Student: The target is a DUF192 domain-containing protein from a Planctomycetota bacterium: MTRRGLFILTLLLPFFHSGCNEPAPRREHDTRLRLKVGGRVLKTTVAYTDAARKMGLMHREALEEDEGMLFIFPVERKLSFWMRNTRVPLSIAFIDDLGKVMQIEDMRPFDETSVPSRFTVRYALEVEKGWYRKAGLKVGDSLPEFTRKVDPYKKLVK

The starting nanobody, numbered sequentially along its chain, is: QVQLQESGGGLVAAGGSLRLSCAASGNISIFIVVGWYRQAPGKERELVASITSEGSTNYADSVKGRFTISRDNAKNTVYLAMASLKPEDTAVYYCAAIQGRYYYEGRLTEDDFDYWGQGTQVTVSS

Modelled complex:
């Protein structure tokens, strides 16, 4: 009488670390976060994966009105950005772990000059050039409710 | 898909020189940073030199004054010129690169790099 105990392959267990395996967020039209930035509301795409941060706004033809991208980094470090493959003229805000704006810089389309943060920062926020001026955002400002609004994504950062 | 390929390794006597090359299958100008790592037997990999798209360089203390990293975008290649070689320089040397919109300033770690070559052996005989 043949009966094989056929317990196969549930051992596909859990020997895994999530590392960089999470799917990239949808880039186009994935504007789930609304941030109050100065006197305006920004429709914000959140880049919380390595792939999404590395892509940034490369290859975009244009931004929609009041559109931006928030980069969330896994740790607070100094950063350098550049505008390779980036056609939209941008401004970048470098933001510390507490949501304080430490630095704002303008960046020209396709400019390969590095734009360094002067401080360690946890976030970068990119908008169309001139938008921060219209919003009245200044260096030293803290973004309202920022920590609360970004916390759900911060837990997903890799 | 971009690939990196090292060449120029080999056996050399102490005090000698070698030049390593790192050729990219794509346009090397897409890399905001290119670096050379080395790994001696039984050791962790260490970053020995890096160069940014702007040409800024950084060197490990153990190689300063002896190694020179350079970048030739027209030839799509990064070089590591190694002079005054010591037995302690014996290692597998890896080319590595960072692409995309940003890189971390300061001391780079292996996790900061997106692309890696297969490595080339350098052996310095005493």
């Amino acid at each position: 009488m043949t009966r094989r105990g056929l317990f196969i392959l549930t051992l596909l267990l859990p020997f895994f670390h999530s590392g960089c395996n999470e799917p990239a967020p949808r880039r186009e039209h994935d504007t789930r976060l609304r941030l109050k930035v100065g006197g305006r509301v920004l429709k914000t795409t959140v880049a919380y994966t390595d792939a999404a941060r590395k892509m940034g706004l490369m290859h975009r033809e244009a931004l929609e009105e009041d559109e931006g991208m928030l980069f969330i980094f896994p740790v607070e470090r100094k950063l350098s950005f550049w505008m390779r493959n980036t056609r939209v003229p941008l401004s970048i805000a470098f933001i510390d772990d507490l949501g304080k704006v430490m630095q704002i810089e303008d960046m020209r389309p396709f400019d390969e000059t590095s734009v360094p943060s002067r401080f360690t920062v946890r976030y970068a926020l990119e908008v169309e050039k001139g938008w921060y001026r219209k919003a009245g955002l200044k260096v030293g400002d803290s973004l309202p409710e920022f920590t609360r609004k970004v916390d759900p994504y911060k837990k997903l950062v890799k | 898909q971009v690939q990196l390929q090292e060449s120029g390794g080999g056996l050399v006597a102490a005090g000698g020189s070698l030049r390593l090359s790192c050729a990219a299958s794509g346009n090397i100008s897409i890399f905001i940073v290119v670096g050379w790592y080395r790994q001696a037997p039984g050791k962790e990999r260490e970053l020995v030199a890096s160069i940014t798209s702007e040409g800024s360089t950084n060197y490990a203390d153990s190689v300063k004054g002896r190694f020179t990293i350079s970048r030739d975008n027209a030839k799509n290649t990064v070089y590591l010129a190694m002079a005054s070689l010591k037995p302690e320089d014996t290692a597998v040397y890896y080319c590595a690169a960072i692409q995309g919109r940003y890189y971390y300033e300061g001391r780079l770690t292996e996790d900061d790099f997106d692309y890696w070559g297969q490595g080339t052996q350098v052996t310095v005989s005493s």

Tutor: Every structure and outcome here is a computed estimate, presumably reasonable but not measured.

Student: Would the predictions label the nanobody with asparagine in place of Ile32 and tryptophan in place of Tyr103 better, worse or unchanged?

Tutor: Better, and it becomes the parent. In CDR3, Trp103 keeps the tyrosine's backbone hydrogen bond and packing with target Ser80, while its larger ring also reaches target Phe81, Trp82 and Ser114. In CDR1, residue 32 rests against target Trp82 either way. Broader aromatic contact is a plausible cause, but this mutant cannot separate the two substitutions.

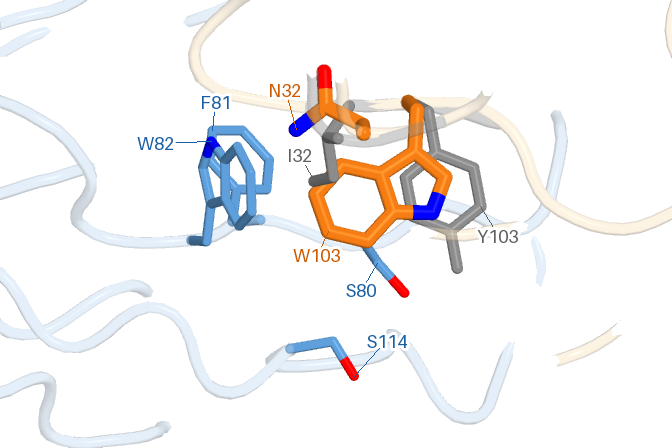
Tryptophan in place of Tyr103 and asparagine in place of Ile32, with old side chains gray, new ones orange, and target Ser80, Phe81, Trp82 and Ser114 blue. Here and below, any dashes link polar atoms that lie close in one sampled model; a bond that most other predictions lack is treated as absent in the text.

Student: Can leucine in place of Arg101 be regarded as beneficial for engaging the target?

Tutor: No, it is predicted to be strongly detrimental. This CDR3 arginine forms a salt bridge with target Glu126, lies against Phe81 and hydrogen-bonds through its side chain to the Trp82 backbone. Leucine loses those interactions, though it keeps the backbone pairing and touches target Lys54, Met55, Gly56 and Met58. The site appears to need arginine's reach and charge.

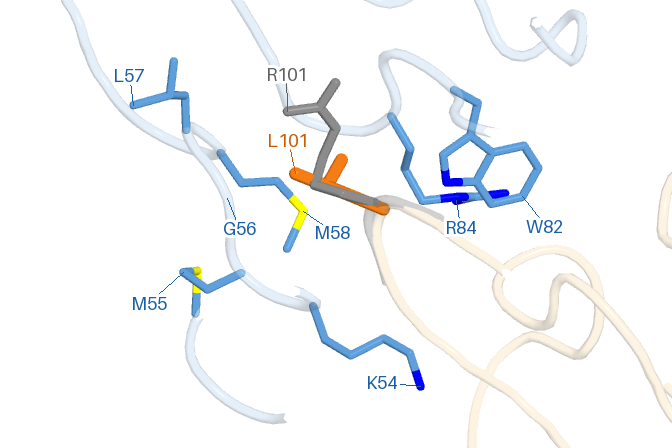
Leucine in place of Arg101, with target Lys54, Met55, Gly56, Met58 and Trp82.

Student: Does the mutant with leucine in place of Tyr115 hold the target more tightly?

Tutor: Seemingly not; its modelled grip loosens. Neither residue at this CDR3 position makes lasting contact with the target, so the effect may be indirect, perhaps through loop support. Other contacts rearrange, including lost hydrogen bonds to target Lys54 and Ser114.

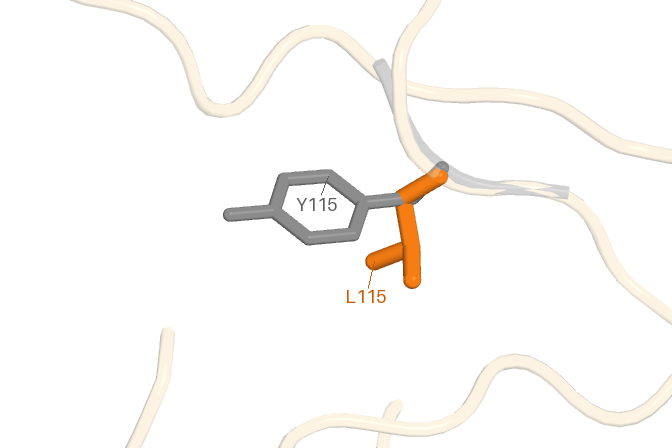
Leucine in place of Tyr115, with the old binder overlaid on the new pose and no target residue near enough to draw.

Student: Is the mutant with valine in place of Tyr102 and tyrosine in place of Asp114 predicted to be the better binder?

Tutor: No, far worse, and it cannot be placed reliably on the target. In the parent's CDR3, Tyr102 hydrogen-bonds to target Arg53 and nestles among Arg53, Lys54, Phe73 and Phe81. Binder Asp114 forms a salt bridge with target Lys54, although it sits near the like-charged Asp50. Either substitution, or both, could be responsible.

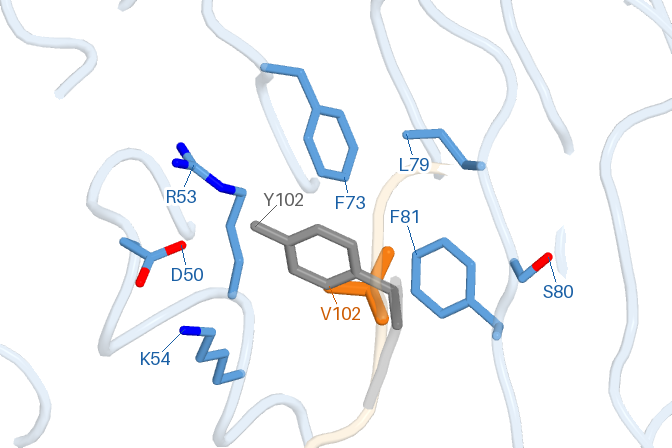
Valine in place of Tyr102, with target Arg53, Lys54, Phe73 and Phe81.

Student: How should asparagine in place of Asp112 affect complex formation?

Tutor: Complex formation is predicted to be disfavored. The CDR3 aspartate makes a salt bridge with target Arg77, whereas asparagine only grazes target Lys54. Since the two side chains are similar in size, the missing charge is the likely cause, and new hydrogen bonds elsewhere to target Arg84 and Glu112 apparently fail to compensate.

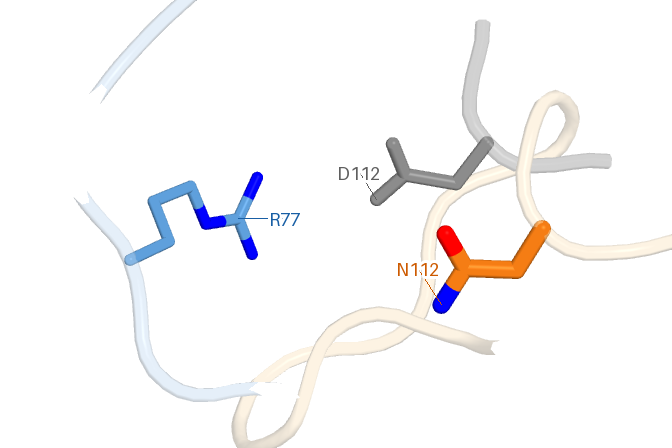
Asparagine in place of Asp112, with target Arg77.

Student: Which label fits glutamine in place of Trp103: beneficial, detrimental or neutral?

Tutor: Detrimental, by a large predicted margin. The backbone hydrogen bond to target Ser80 survives, but the packing against Ser80, Phe81, Trp82 and Ser114 disappears. This mutant changes position 103 alone, and it suggests that the ring supplies something backbone pairing cannot.

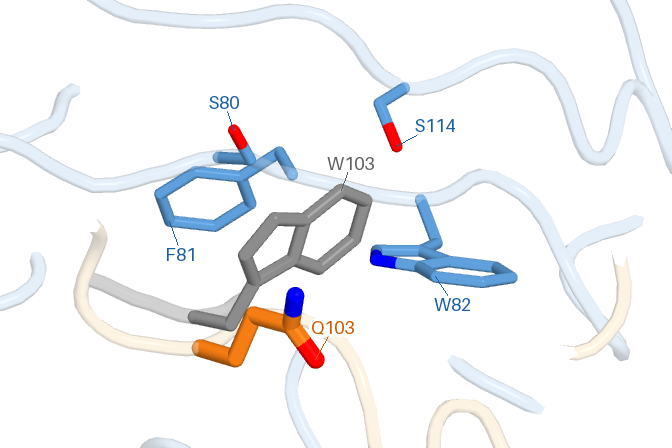
Glutamine in place of Trp103, with target Ser80, Phe81, Trp82 and Ser114.

Student: Can isoleucine in place of Asn32, together with phenylalanine in place of Trp103, be considered beneficial?

Tutor: No, the pair is computed to be detrimental. The restored isoleucine still touches target Trp82, but phenylalanine reaches only target Ser80, as the original tyrosine does. That fits a preference for tryptophan's larger surface over a single ring, though position 32 may also contribute.

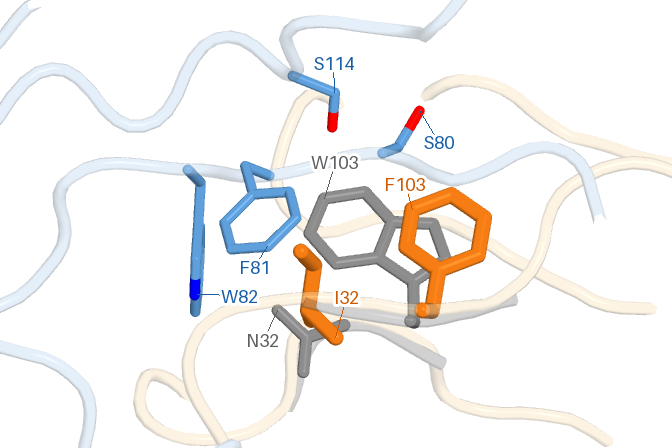
Phenylalanine in place of Trp103 and isoleucine in place of Asn32, with target Ser80, Phe81, Trp82 and Ser114.

Student: Does valine in place of Gln99 give a tighter hold?

Tutor: Apparently not; the predicted hold weakens. This CDR3 position keeps its backbone hydrogen bond to target Lys54. Elsewhere, binder Trp103 loses touch with target Phe81, while contacts with target Trp82 and Phe73 are gained. These mixed shifts do not clearly explain the result.

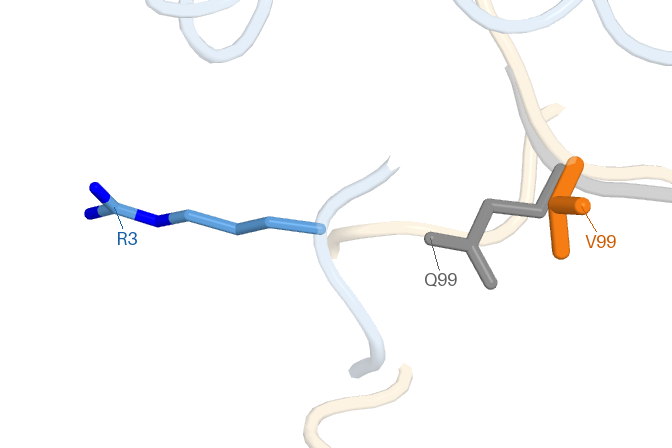
Valine in place of Gln99, with target Arg3.

Student: Is the mutant with glutamate in place of Ile30 expected to bind better?

Tutor: Yes, it is predicted better and becomes the parent. Both side chains lie against target Arg84 from CDR1, but glutamate brings a negative charge beside that positive residue. The attraction probably explains the gain, which comes despite a lost hydrogen bond between binder Gln99 and target Lys54.

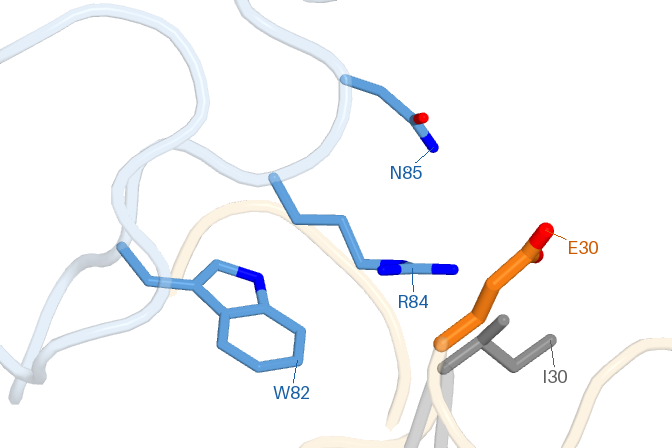
Glutamate in place of Ile30, with target Trp82, Arg84 and Asn85.

Student: What is the forecast for complex formation with leucine in place of Ser53?

Tutor: It is predicted to be disfavored. Either residue at this CDR2 position touches target Trp82, so leucine finds no new partner. Meanwhile, binder Glu54 loses its hydrogen bond to the backbone of target Ser114, and binder Ser29 trades a side-chain bond to target Arg84 for a backbone one. Leucine may unsettle the nearby polar contacts.

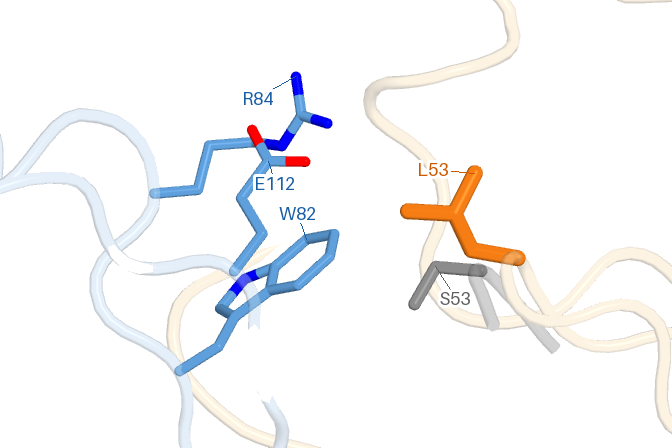
Leucine in place of Ser53, with target Trp82, Arg84 and Glu112.

Student: How would you label aspartate in place of Ser53 combined with leucine in place of Tyr102?

Tutor: Severely detrimental in the prediction, with no trustworthy arrangement of the complex. Leucine lacks both the hydroxyl and the ring that Tyr102 offers the patch around target Arg53, Phe73 and Phe81. This echoes the valine mutant and hints that the tyrosine matters, but each carries a second substitution that may share the blame.

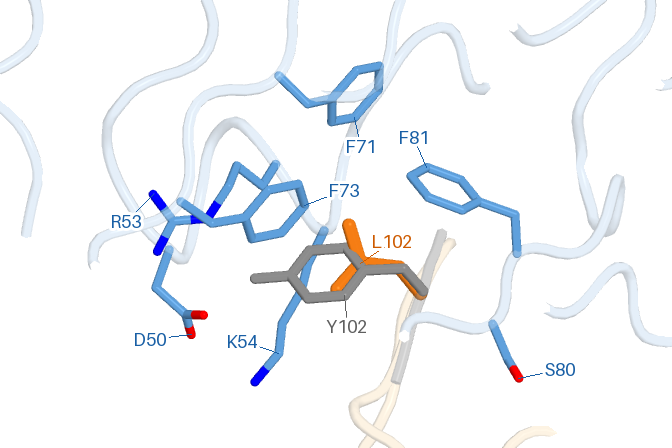
Leucine in place of Tyr102, with target Arg53, Lys54, Phe73 and Phe81.

Student: Would tyrosine in place of Ser53 count as beneficial for engagement?

Tutor: No, it is predicted to be inconsequential, so serine stays. Tyrosine keeps the contact with target Trp82 and adds hydrogen bonds to the backbone of Glu112 and Ser114. Bulk alone therefore seems not to explain leucine's result. Perhaps the new bonds just offset the cost of fitting a larger residue.

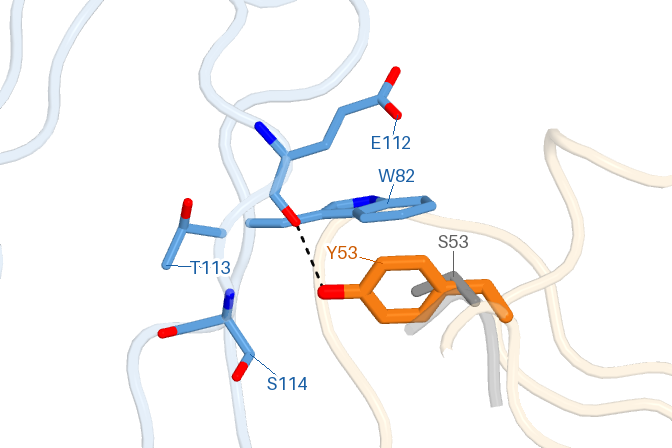
Tyrosine in place of Ser53, with target Trp82, Glu112, Thr113 and Ser114.

Student: With alanine in place of Ile98 and phenylalanine in place of Tyr104, does the nanobody grip more tightly?

Tutor: Seemingly not; its computed grip stays similar, and neither CDR3 substitution is kept. Ile98 only brushes target Lys54, so alanine has little contact to lose. Phe104 retains the packing against target Arg77 and Leu79 and adds Phe73, while binder Trp103 loses target Phe81. The hydroxyl at 104 looks dispensable, unless opposing effects cancel.

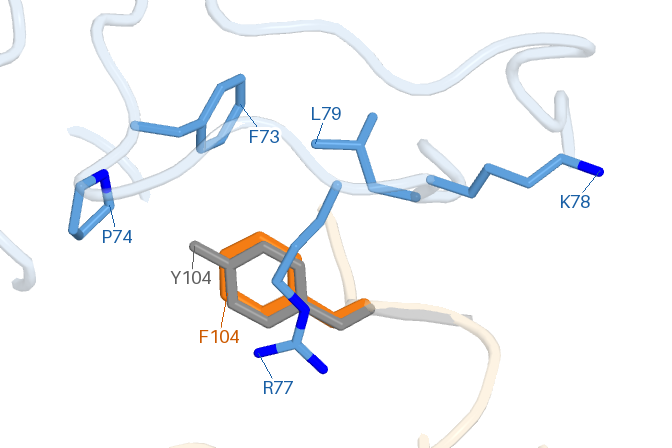
Phenylalanine in place of Tyr104, with target Phe73, Arg77 and Leu79.

Student: Is glutamine in place of Glu54 predicted to make a better binder?

Tutor: Yes, predicted better, and this mutant is the new parent. The CDR2 glutamate hydrogen-bonds to the side chain and backbone of target Ser114. Glutamine keeps the bond to the backbone, rests against that serine and also bonds to the backbone of target Glu112, although binder Trp103 slips off target Phe81. An amide can donate hydrogen bonds to backbone carbonyls and carries no charge to repel Glu112, which may be why it suits this loop.

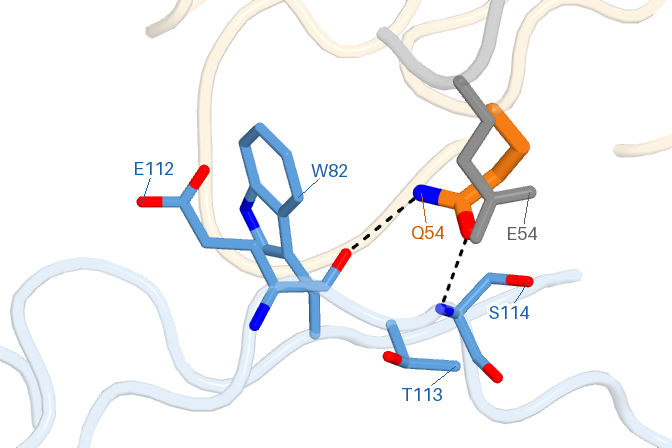
Glutamine in place of Glu54, with target Trp82, Glu112, Thr113 and Ser114.

Student: What should asparagine in place of Phe31 do to complex formation?

Tutor: It is predicted to disfavor it strongly. Phe31 hardly meets target Trp82, and asparagine even gains a backbone hydrogen bond to target Arg84. However, binder Ser29 loses its bond to Arg84, and binder Gln54 loses its bond to target Ser114. The phenylalanine may help shape CDR1, since its direct contact cannot explain so large a drop.

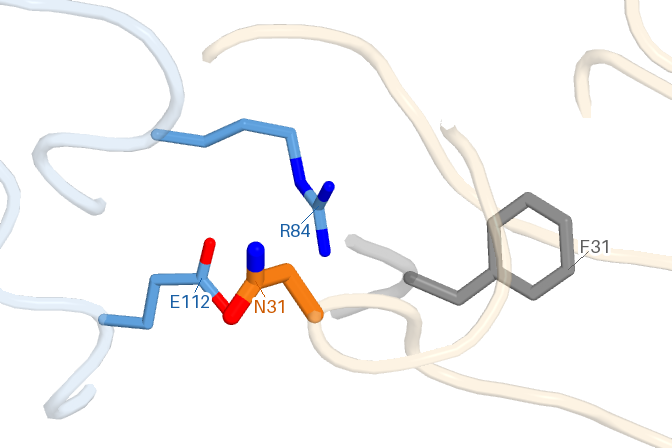
Asparagine in place of Phe31, with the old binder overlaid on the new pose beside target Arg84 and Glu112.

Student: Is isoleucine in place of Gly100 beneficial, detrimental or neutral?

Tutor: Highly detrimental, according to the prediction, which finds no dependable binding position. Gly100 makes a backbone hydrogen bond to target Trp82. A branched side chain probably crowds this stretch of CDR3 or prevents a backbone shape that glycine allows.

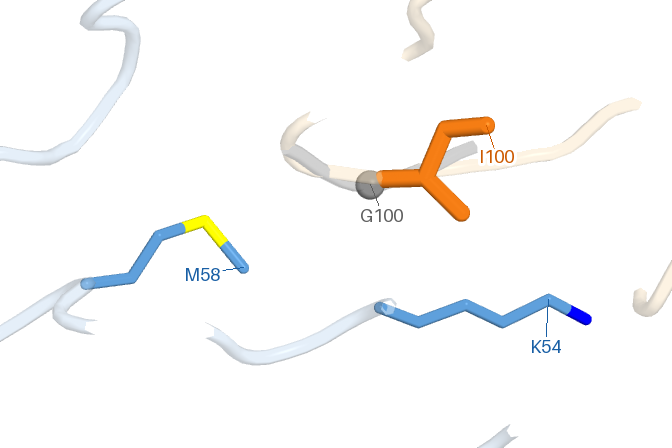
Isoleucine in place of Gly100, with target Lys54 and Met58.

Student: Which design comes out best overall?

Tutor: The one carrying Glu30, Asn32, Gln54 and Trp103. It is predicted to bind far better than the starting nanobody, with a confidently modelled interface. Its sequence is: QVQLQESGGGLVAAGGSLRLSCAASGNISEFNVVGWYRQAPGKERELVASITSQGSTNYADSVKGRFTISRDNAKNTVYLAMASLKPEDTAVYYCAAIQGRYWYEGRLTEDDFDYWGQGTQVTVSS

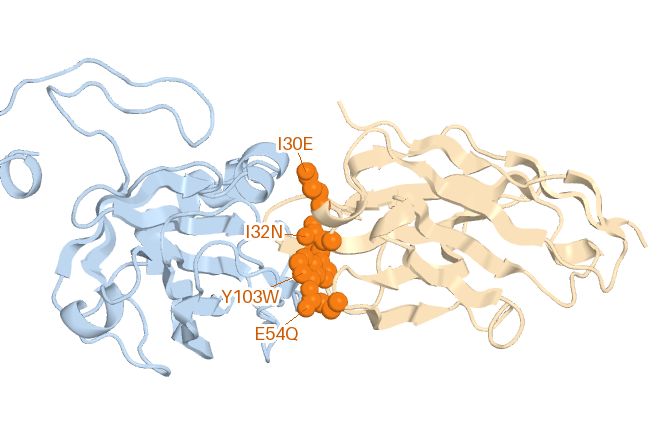
The whole final complex, with the target pale blue, the binder pale orange and the side chains that differ from the start as orange spheres.

Student: What does this target want from a binder?

Tutor: The predictions favor a CDR3 that pairs its backbone with target Lys78, Ser80 and Trp82 and covers the surrounding surface with rings. That means tryptophan at binder position 103, probably tyrosine at 102, and apparently either tyrosine or phenylalanine at 104. They also favor matched charges: binder Arg101, Asp112 and Glu30 form salt bridges in the final model with target Glu126, Arg77 and Arg84, respectively. In CDR2, a neutral amide at 54 suits the target loop from Glu112 to Ser114, and serine or tyrosine fares better than leucine at 53.

The predictions argue against shrinking Trp103, removing the charge at 101 or 112, or putting bulk at Gly100. They also favor keeping binder Phe31, Gln99 and Tyr115, whose side chains seem to matter despite making little direct contact with the target.